# Editing a nanobody against a Saccharomonospora regulator

The target is a putative transcriptional regulator from Saccharomonospora, or possibly one domain of it.

Target sequence: METSQLLKGVLDLAVLAVLRHDDGYGYDVVRRLRQAGLDDVGDASVYGTLRRLYKAGLLTTYVVASEEGPHRKYYGLNELGRERLAGSVKTWRGFAATMERLLGENS

Starting nanobody, numbered sequentially rather than by an antibody scheme: QVQLVESGGGLVQPGGSLRLSCAASRSTFSMLIAGWYRQAPGKERESVASHELLGDTIYADSVKGRFTISRDNAKNTVYLQMNSLKPEDTAVYYCTTEWRGIPGASWGQGTQVTVSS

Computed backbone of the complex, before any changes:
Amino acid sequence: METSQLLKGVLDLAVLAVLRHDDGYGYDVVRRLRQAGLDDVGDASVYGTLRRLYKAGLLTTYVVASEEGPHRKYYGLNELGRERLAGSVKTWRGFAATMERLLGENS
Amino acid sequence: QVQLVESGGGLVQPGGSLRLSCAASRSTFSMLIAGWYRQAPGKERESVASHELLGDTIYADSVKGRFTISRDNAKNTVYLQMNSLKPEDTAVYYCTTEWRGIPGASWGQGTQVTVSS
């Protein structure tokens, strides 16, 4: 099973986690996910996730004026987004612990 | 060095349309974000429109509903469709883009748009 298939189940969590520390524009989020080791993540998947999370009320957006190049739309977590991230981390840790038990018991 | 070449400028009557093109020559790099700026005589350069890699667009309030930015990634080309042109749209229009894998933005030399009756 490829890493990209595992990621399909958790891409929302990964994007929220990237935005926890710093706001980012679309390709900046892609870059940060790849730098964290998710090299197979597709640009379209990340941009689609950002749009979905924004539509769900979990993100804010704002335009940053640039004197040196094109203007950019930045995304950040709002309060509800931070709550969603915290809940999702808890769910992930429970799931991961269960999987580690299953994979380790008969090895 | 990547060069940006603008085309499609010219003289047009109020209410008319023009389509600007900006192509990267001899580029091995993909565009990330691309945009158009304009500068009228005696005024500061201002942002007109920008287009992120996958679909997000930003427009200046003065051009919303009249101008449309689009891109053809296979040709490394960005376009600005300008409709319902007004005399205040008269300016030199500059293309700018950032590239995947290299720092900084590239700028074109500019193309003149003149809207007068």
């Amino acid at each position: 099973m490829e890493t990209s298939q595992l990621l399909k189940g958790v891409l929302d969590l990964a994007v929220l986690a990237v935005l926890r520390h710093d706001d980012g524009y679309g390709y900046d989020v892609v870059r940060r996910l790849r730098q964290a080791g998710l090299d197979d993540v597709g640009d379209a998947s990340v941009y689609g996730t950002l749009r979905r999370l924004y539509k769900a009320g979990l993100l804010t957006t704002y335009v940053v004026a640039s004197e040196e190049g094109p203007h950019r739309k930045y995304y950040g977590l709002n309060e509800l987004g931070r709550e969603r991230l915290a809940g999702s981390v808890k769910t992930w840790r429970g799931f991961a612990a269960t999987m580690e038990r299953l994979l380790g018991e008969n090895s | 060095q990547v060069q940006l070449v603008e085309s499609g400028g010219g003289l047009v009557q109020p209410g008319g349309s023009l389509r600007l093109s900006c192509a990267a020559s001899r580029s091995t790099f993909s565009m990330l974000i691309a945009g158009w700026y304009r500068q009228a005589p005696g005024k500061e350069r201002e942002s007109v429109a920008s287009h992120e890699l996958l679909g997000d667009t930003i427009y200046a309030d003065s051009v919303k509903g009249r101008f449309t930015i689009s891109r053809d990634n296979a040709k490394n080309t960005v376009y600005l469709q300008m409709n319902s042109l007004k005399p205040e749209d008269t300016a030199v229009y500059y293309c700018t883009t950032e590239w995947r894998g290299i720092p900084g933005a590239s700028w074109g030399q500019g193309t003149q748009v003149t809207v007068s009756s």

All structures and binding outcomes here are computed, and experiments might show something different.

## Step 1: Positions 53 and 58

The nanobody's CDR2 receives isoleucine in place of Leu53 and aspartate in place of Ile58. Leu53 packs against the target's Asp43 and Tyr47, and Ile58 against its Val63, His71, Arg72 and Lys73.

This variant is a poorer predicted binder than the starting design, which remains the current lead. No reliable pose emerges. Aspartate may be too short and polar to replace isoleucine's packing, though either edit could be responsible.

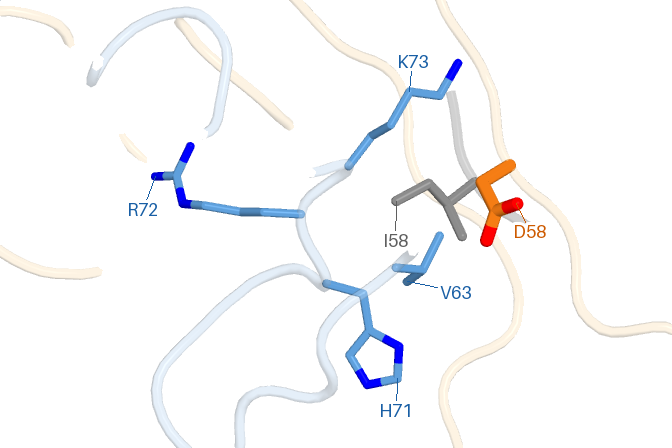
Aspartate in place of Ile58 near target Val63, His71, Arg72 and Lys73, with the old side chain gray, the new one orange and target residues blue. Here and below, any dashes link polar atoms that lie close in one sampled model; a bond that most other predictions lack is treated as absent in the text.

## Step 2: Positions 35, 58, 96 and 100

The edits are glutamine in place of Gly35, methionine in place of Ile58, serine in place of Thr96 and threonine in place of Arg100. Gly35 grazes the target's Pro70, Ile58 covers the patch around Val63, and Thr96 rests on Gly69 and Pro70. Arg100, in CDR3, packs on target Tyr27 and forms a salt bridge with Asp43, close to the like charge of Arg34.

The result is a poorer predicted binder with uncertain placement. Threonine cannot keep the salt bridge, which is one possible cost among several.

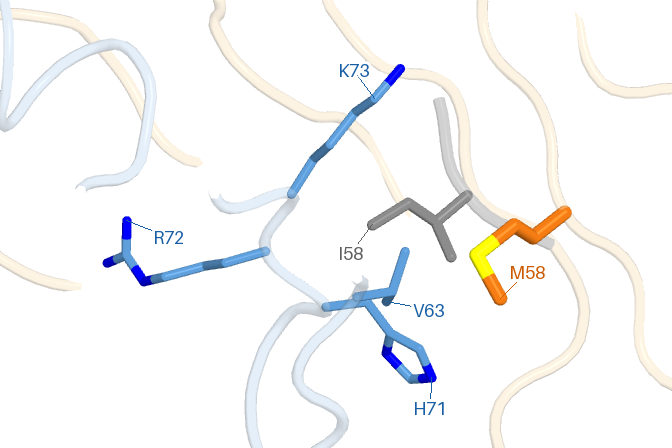
Methionine in place of Ile58, with target Val63, His71, Arg72 and Lys73.

## Step 3: Position 32

CDR1 takes lysine in place of Leu32, which lies against Tyr27 on a target helix.

That edit alone makes a poorer predicted binder, without a dependable pose. Leucine's branched, nonpolar side chain probably fits the aromatic ring better than a flexible, charged one.

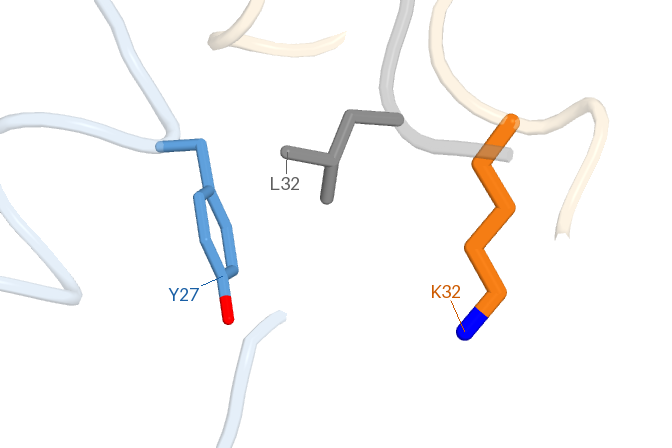
Lysine in place of Leu32 beside target Tyr27, with the variant laid onto the earlier design's pose.

## Step 4: Position 33

Next comes methionine in place of Ile33, a CDR1 residue that packs on the target's Pro70 and Arg72.

The nanobody becomes a poorer predicted binder, and its position on the target is unresolved. Both side chains are hydrophobic, so isoleucine's compact, stiffer shape may be what counts.

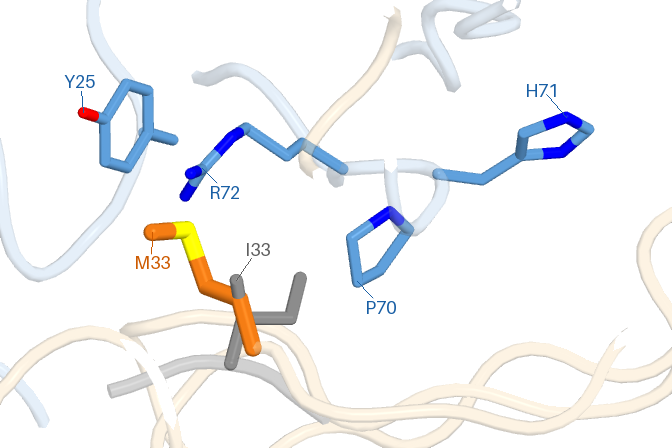
Methionine in place of Ile33, overlaid on the earlier pose with target Tyr25, Pro70, His71 and Arg72.

## Step 5: Positions 50, 53, 56 and 96

This step puts arginine in place of Ser50, phenylalanine in place of Leu53, glutamate in place of Asp56 and proline in place of Thr96. Ser50 hydrogen-bonds to the backbone of target His71, while Asp56 pairs with Arg51 and hydrogen-bonds to Tyr75. Leu53 meets the target's Asp43 and Tyr47, and Thr96 its Gly69 and Pro70.

Together they give a poorer predicted binder that finds no clear pose. Larger side chains might crowd CDR2, and proline might distort the base of CDR3.

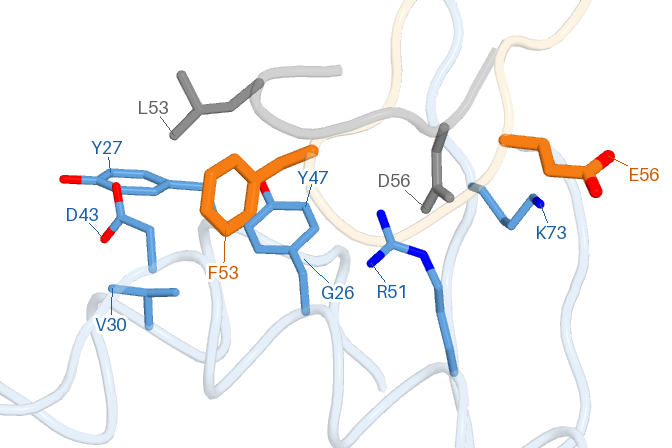
Phenylalanine in place of Leu53 and glutamate in place of Asp56, overlaid on the earlier pose near target Asp43, Tyr47, Arg51 and Lys73.

## Step 6: Position 50

The only edit is glutamine in place of Ser50, the partner of the target's His71 backbone.

A poorer predicted binder results, with no trustworthy pose. Glutamine can also form hydrogen bonds, so the bond here may depend on serine's particular size and geometry.

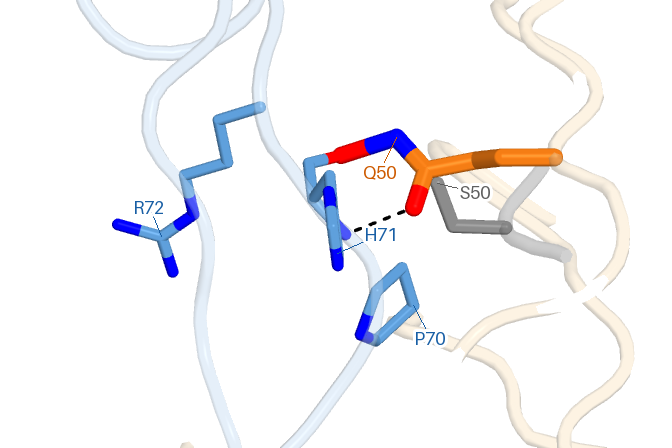
Glutamine in place of Ser50, with target Pro70, His71 and Arg72.

## Step 7: Position 100

CDR3 gets lysine in place of Arg100, which contacts the target's Tyr27 and Asp43 and sits near its positive Arg34.

This is a better predicted binder, and it becomes the current lead. Lys100 keeps the Tyr27 packing and the Asp43 salt bridge, while the close approach to Arg34 disappears. Its smaller charged group may reach the acid with less repulsion.

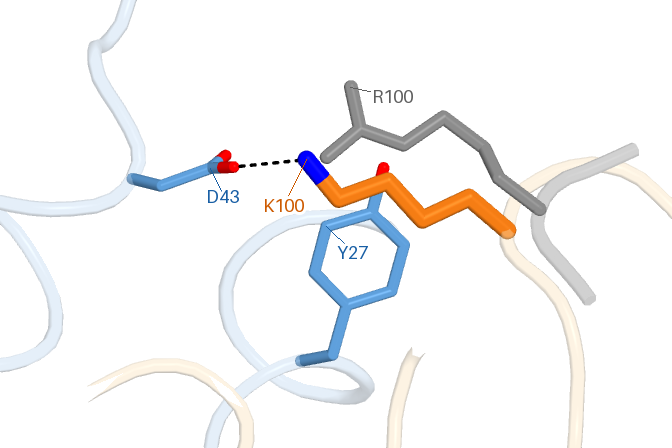
Lysine in place of Arg100, with target Tyr27 and Asp43.

## Step 8: Positions 32, 50, 54 and 98

The variant has valine in place of Leu32, glycine in place of Ser50, arginine in place of Leu54 and valine in place of Glu98. Leu32 and Ser50 engage target Tyr27 and His71, respectively. Leu54 packs on the target's Asp43, Ala44 and Tyr47, and its backbone hydrogen-bonds to Arg51. Glu98 touches target Pro70 and forms a salt bridge with Arg72.

It is a far poorer predicted binder than the current lead and lacks a credible pose. Losing the serine hydroxyl and the glutamate charge could both contribute.

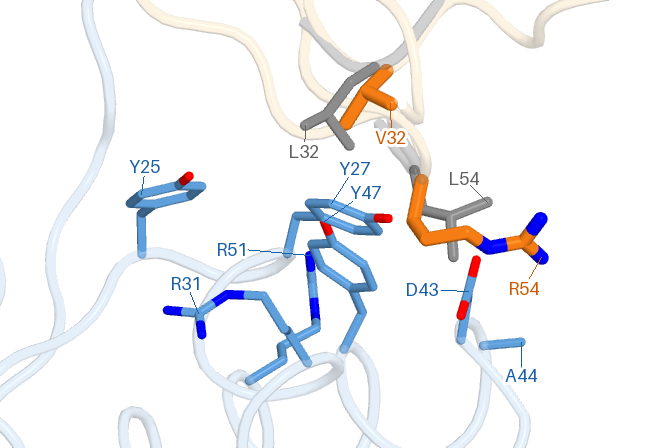
Arginine in place of Leu54 and valine in place of Leu32, with target residues including Tyr27, Asp43, Tyr47 and Arg51.

## Step 9: Positions 34, 52, 54 and 56

Here the nanobody carries valine in place of Ala34, leucine in place of Glu52, tryptophan in place of Leu54 and tyrosine in place of Asp56. Ala34 brushes target Pro70, Glu52 packs on and hydrogen-bonds to Tyr47, Leu54 lies along Asp43, Ala44 and Tyr47, and Asp56 hydrogen-bonds to Tyr75.

The combination is a much poorer predicted binder, with no settled pose. Trading CDR2's acids for uncharged bulk may suit this polar surface badly.

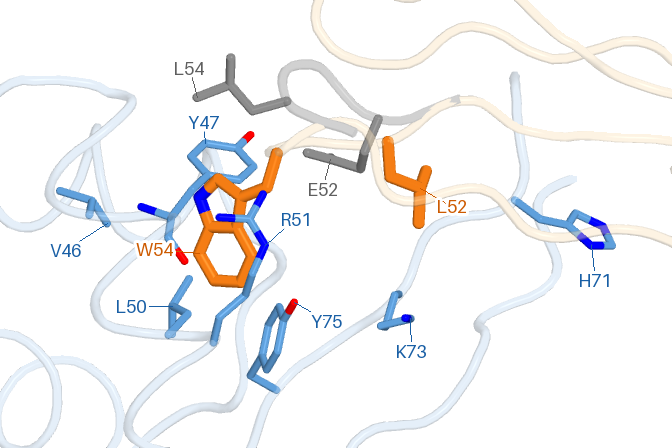
Tryptophan in place of Leu54 and leucine in place of Glu52, overlaid on the earlier pose near target Tyr47, Arg51 and Tyr75.

## Step 10: Positions 28, 52, 54 and 103

The edits are serine in place of Thr28, aspartate in place of Glu52, glutamate in place of Leu54 and glutamate in place of Pro103. Thr28 and Pro103 have no consistent target contact, whereas Glu52 and Leu54 both touch target Tyr47, and Leu54 also meets Asp43, Ala44 and Arg51.

They yield a poorer predicted binder whose pose is in doubt. Repulsion between Glu54 and the target's Asp43 is one possible cause.

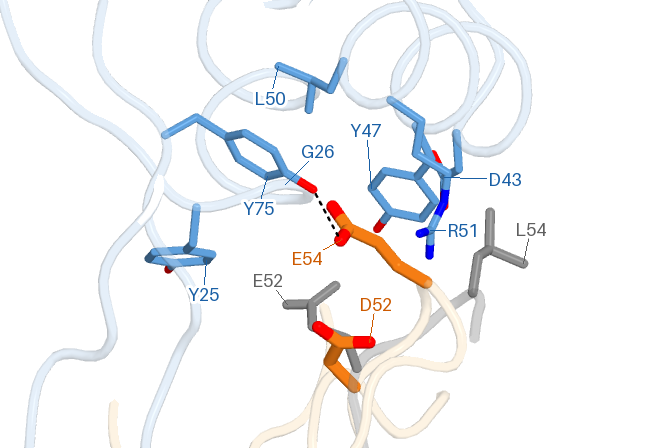
Glutamate in place of Leu54 and aspartate in place of Glu52, with target residues including Asp43, Tyr47 and Arg51.

## Step 11: Positions 53 and 105

Isoleucine in place of Leu53 returns, now with tyrosine in place of Ala105 in CDR3. Leu53 packs on the target's Tyr27, Asp43 and Tyr47, while Ala105 only skims its Glu68 and Gly69.

The pair makes a better predicted binder, and both edits enter the current lead. Tyr105 packs along the target loop at Glu68, Gly69 and Pro70, and framework Tyr37 gains packing on Gly69. Ile53 has no stable contact, Asp56 loses its bond to target Tyr75, and Lys100 again approaches target Arg34. The ring's broader coverage of the loop plausibly outweighs these costs, although neither edit is tested alone.

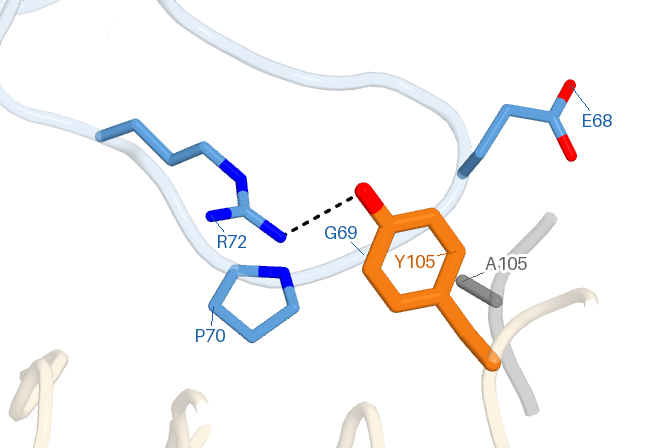
Tyrosine in place of Ala105, with target Glu68, Gly69, Pro70 and Arg72.

## Step 12: Positions 52 and 58

This step combines aspartate in place of Glu52 with valine in place of Ile58. Glu52 packs on and bonds to target Tyr47, and Ile58 now spans Val63 and Arg72.

Relative to the current lead, it is a poorer predicted binder. Asp52 loses steady contact, and Val58 reaches only Val63. Ile53 picks up target Tyr47, while Leu54 leaves Asp43 and gains Gly26 and Leu50. The shorter side chains seem to give up more than this rearrangement restores.

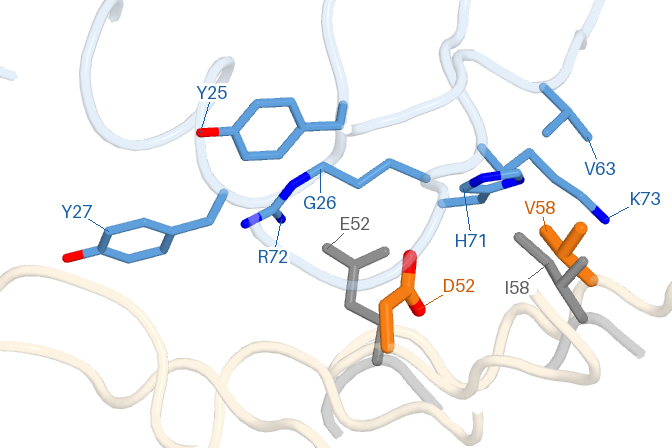
Valine in place of Ile58 and aspartate in place of Glu52, with target residues including Tyr27, Val63 and Arg72.

## Step 13: Positions 32, 50, 54 and 98

The nanobody takes phenylalanine in place of Leu32, threonine in place of Ser50, arginine in place of Leu54 and leucine in place of Glu98. The outgoing residues respectively engage the target's Tyr27, its His71 backbone, its surface from Asp43 to Arg51, and its Arg72.

What emerges is a far poorer predicted binder with no convincing pose. As in step 8, the Arg72 salt bridge is forfeited and a positive charge is introduced near target Arg51, and either could matter.

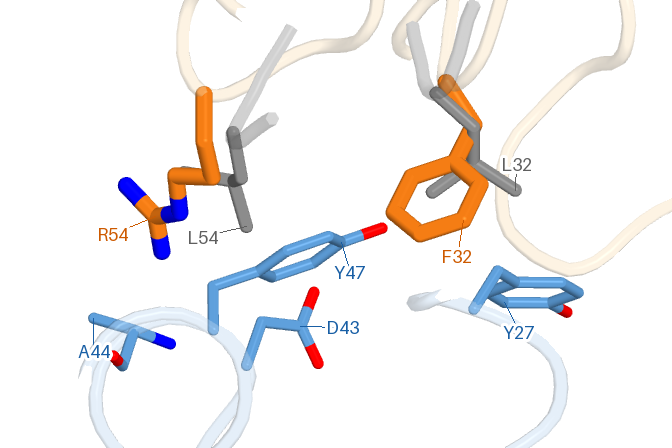
Arginine in place of Leu54 and phenylalanine in place of Leu32, with target Tyr27, Asp43, Ala44 and Tyr47.

## Step 14: Positions 34, 35, 52 and 54

The edits are leucine in place of Ala34, isoleucine in place of Gly35, tryptophan in place of Glu52 and valine in place of Leu54. Ala34 and Gly35 lightly touch target Pro70, while Glu52 and Leu54 meet the helix bearing Tyr47.

This design is a much poorer predicted binder and cannot be placed reliably. Added bulk at 34 and 35 might crowd the target loop or the nanobody's own core.

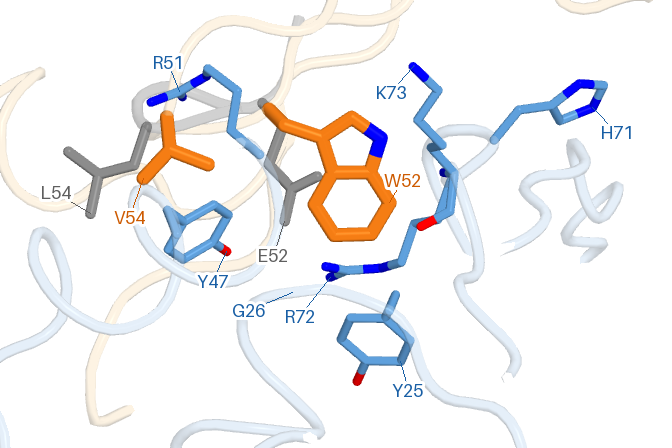
Tryptophan in place of Glu52 and valine in place of Leu54, overlaid on the earlier pose near target Tyr47, Arg51 and His71.

## Step 15: Position 58

Valine in place of Ile58, which contacts the target's Val63 and Arg72, is now tried alone.

It gives a poorer predicted binder. Val58 keeps Val63 but loses Arg72, suggesting that isoleucine's extra carbon helps span these strand residues. This edit may therefore explain at least part of step 12.

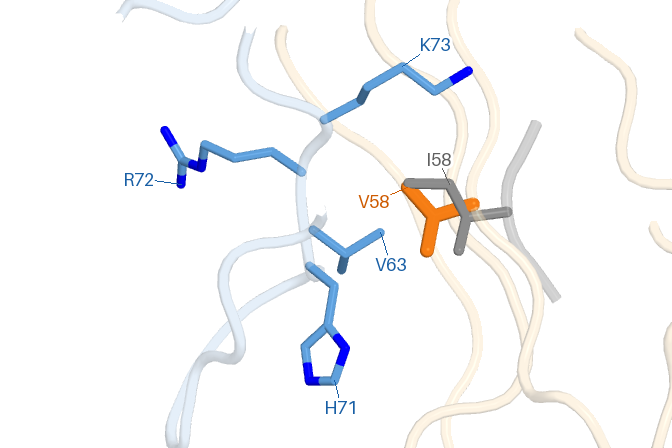
Valine in place of Ile58, with target Val63, His71, Arg72 and Lys73.

## Step 16: Positions 50 and 56

CDR2 receives threonine in place of Ser50 and asparagine in place of Asp56. Ser50 bonds to the target's His71 backbone, and Asp56 currently packs on Lys73 and forms a salt bridge with it.

Conservative as they look, the edits produce a far poorer predicted binder without a clear pose. Threonine's added methyl may disturb the hydrogen bond, and neutral asparagine cannot form the salt bridge.

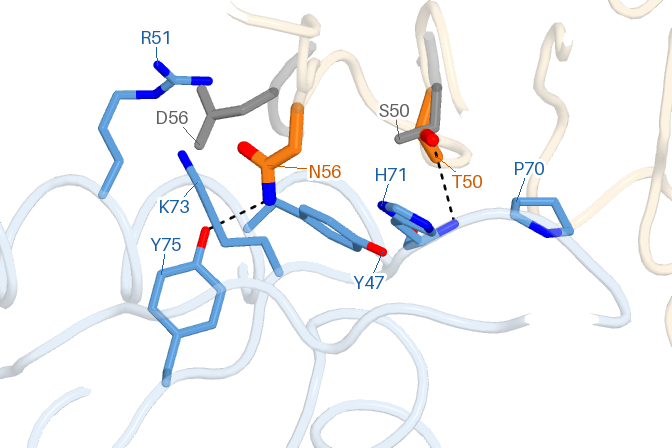
Asparagine in place of Asp56 and threonine in place of Ser50, with target residues including Arg51, His71, Lys73 and Tyr75.

## Step 17: Positions 52, 54, 97 and 102

This variant has aspartate in place of Glu52, glycine in place of Leu54, glycine in place of Thr97 and glutamate in place of Ile102. Glu52 engages target Tyr47, and Leu54 packs on Asp43, Ala44 and Tyr47 while its backbone bonds to Arg51. Thr97 and Ile102 make no lasting target contact.

It is a better predicted binder, and all four edits are carried forward. Asp52 retains the Tyr47 contacts, Gly54 keeps only the backbone bond, Gly97 grazes target Pro70, and Glu102 has no steady partner. Ile53 now packs on target Tyr27 and Tyr47, and Asp56 gains Tyr47 but loses its Lys73 salt bridge. Glycine at 54 may let CDR2 settle around Tyr47, which could explain why Asp52 holds on here but not in step 12. No single edit can be credited.

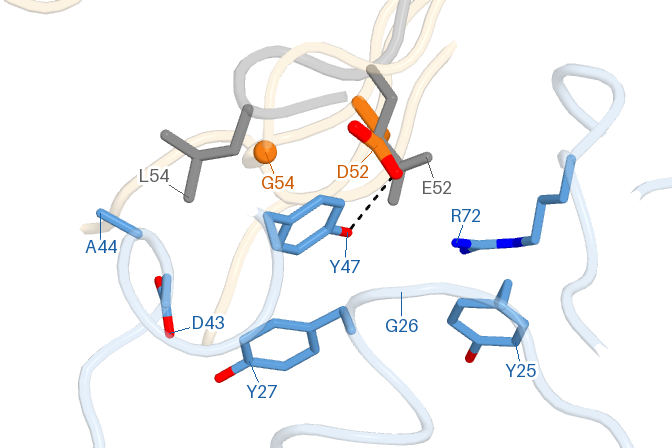
Aspartate in place of Glu52 and glycine in place of Leu54, with target residues including Tyr27, Asp43, Ala44 and Tyr47.

## What this target wants from a binder

The best design overall comes from step 17 and includes the edits of steps 7 and 11. It is a far better predicted binder than the start, with a confidently modelled interface.

Final sequence: QVQLVESGGGLVQPGGSLRLSCAASRSTFSMLIAGWYRQAPGKERESVASHDIGGDTIYADSVKGRFTISRDNAKNTVYLQMNSLKPEDTAVYYCTGEWKGEPGYSWGQGTQVTVSS

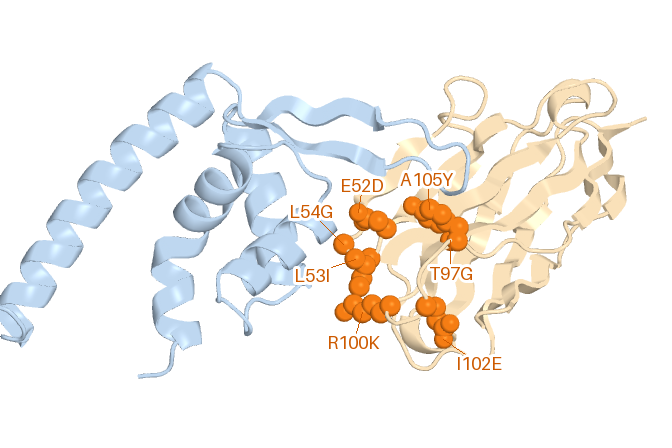
The final complex, with the target pale blue, the nanobody pale orange and side chains that differ from the start as orange spheres.

Along the target's loop from Ser66 to His71, the predictions favor close packing and hydrogen bonds to the backbone. The nanobody's Tyr37, Ser50 and Trp107 supply those bonds, while Ser47, Thr96 and Tyr105 add packing. Tyr105 also hydrogen-bonds to target Arg72.

They favor branched hydrophobic side chains elsewhere: Leu32 on target Tyr27, Ile33 on Pro70 and Arg72, Ile53 on Tyr27 and Tyr47, and Ile58 across Val63, His71, Arg72 and Lys73. The favored design also matches charges, pairing its Lys100 with target Asp43, Glu98 with Arg72, and Asp56 with Arg51, alongside a bond to Tyr75. Asp52 bonds to target Tyr47, and position 54 can reach Arg51 through its backbone alone.

Single edits argue against lysine at 32, methionine at 33, glutamine at 50 and valine at 58, and favor lysine over arginine at 100. Less certainly, since the evidence comes from combined edits, the predictions disfavor other replacements of Ser50, removing the acids at 52, 56 or 98, adding bulk at 34 or 35, and placing a large or charged side chain at 54.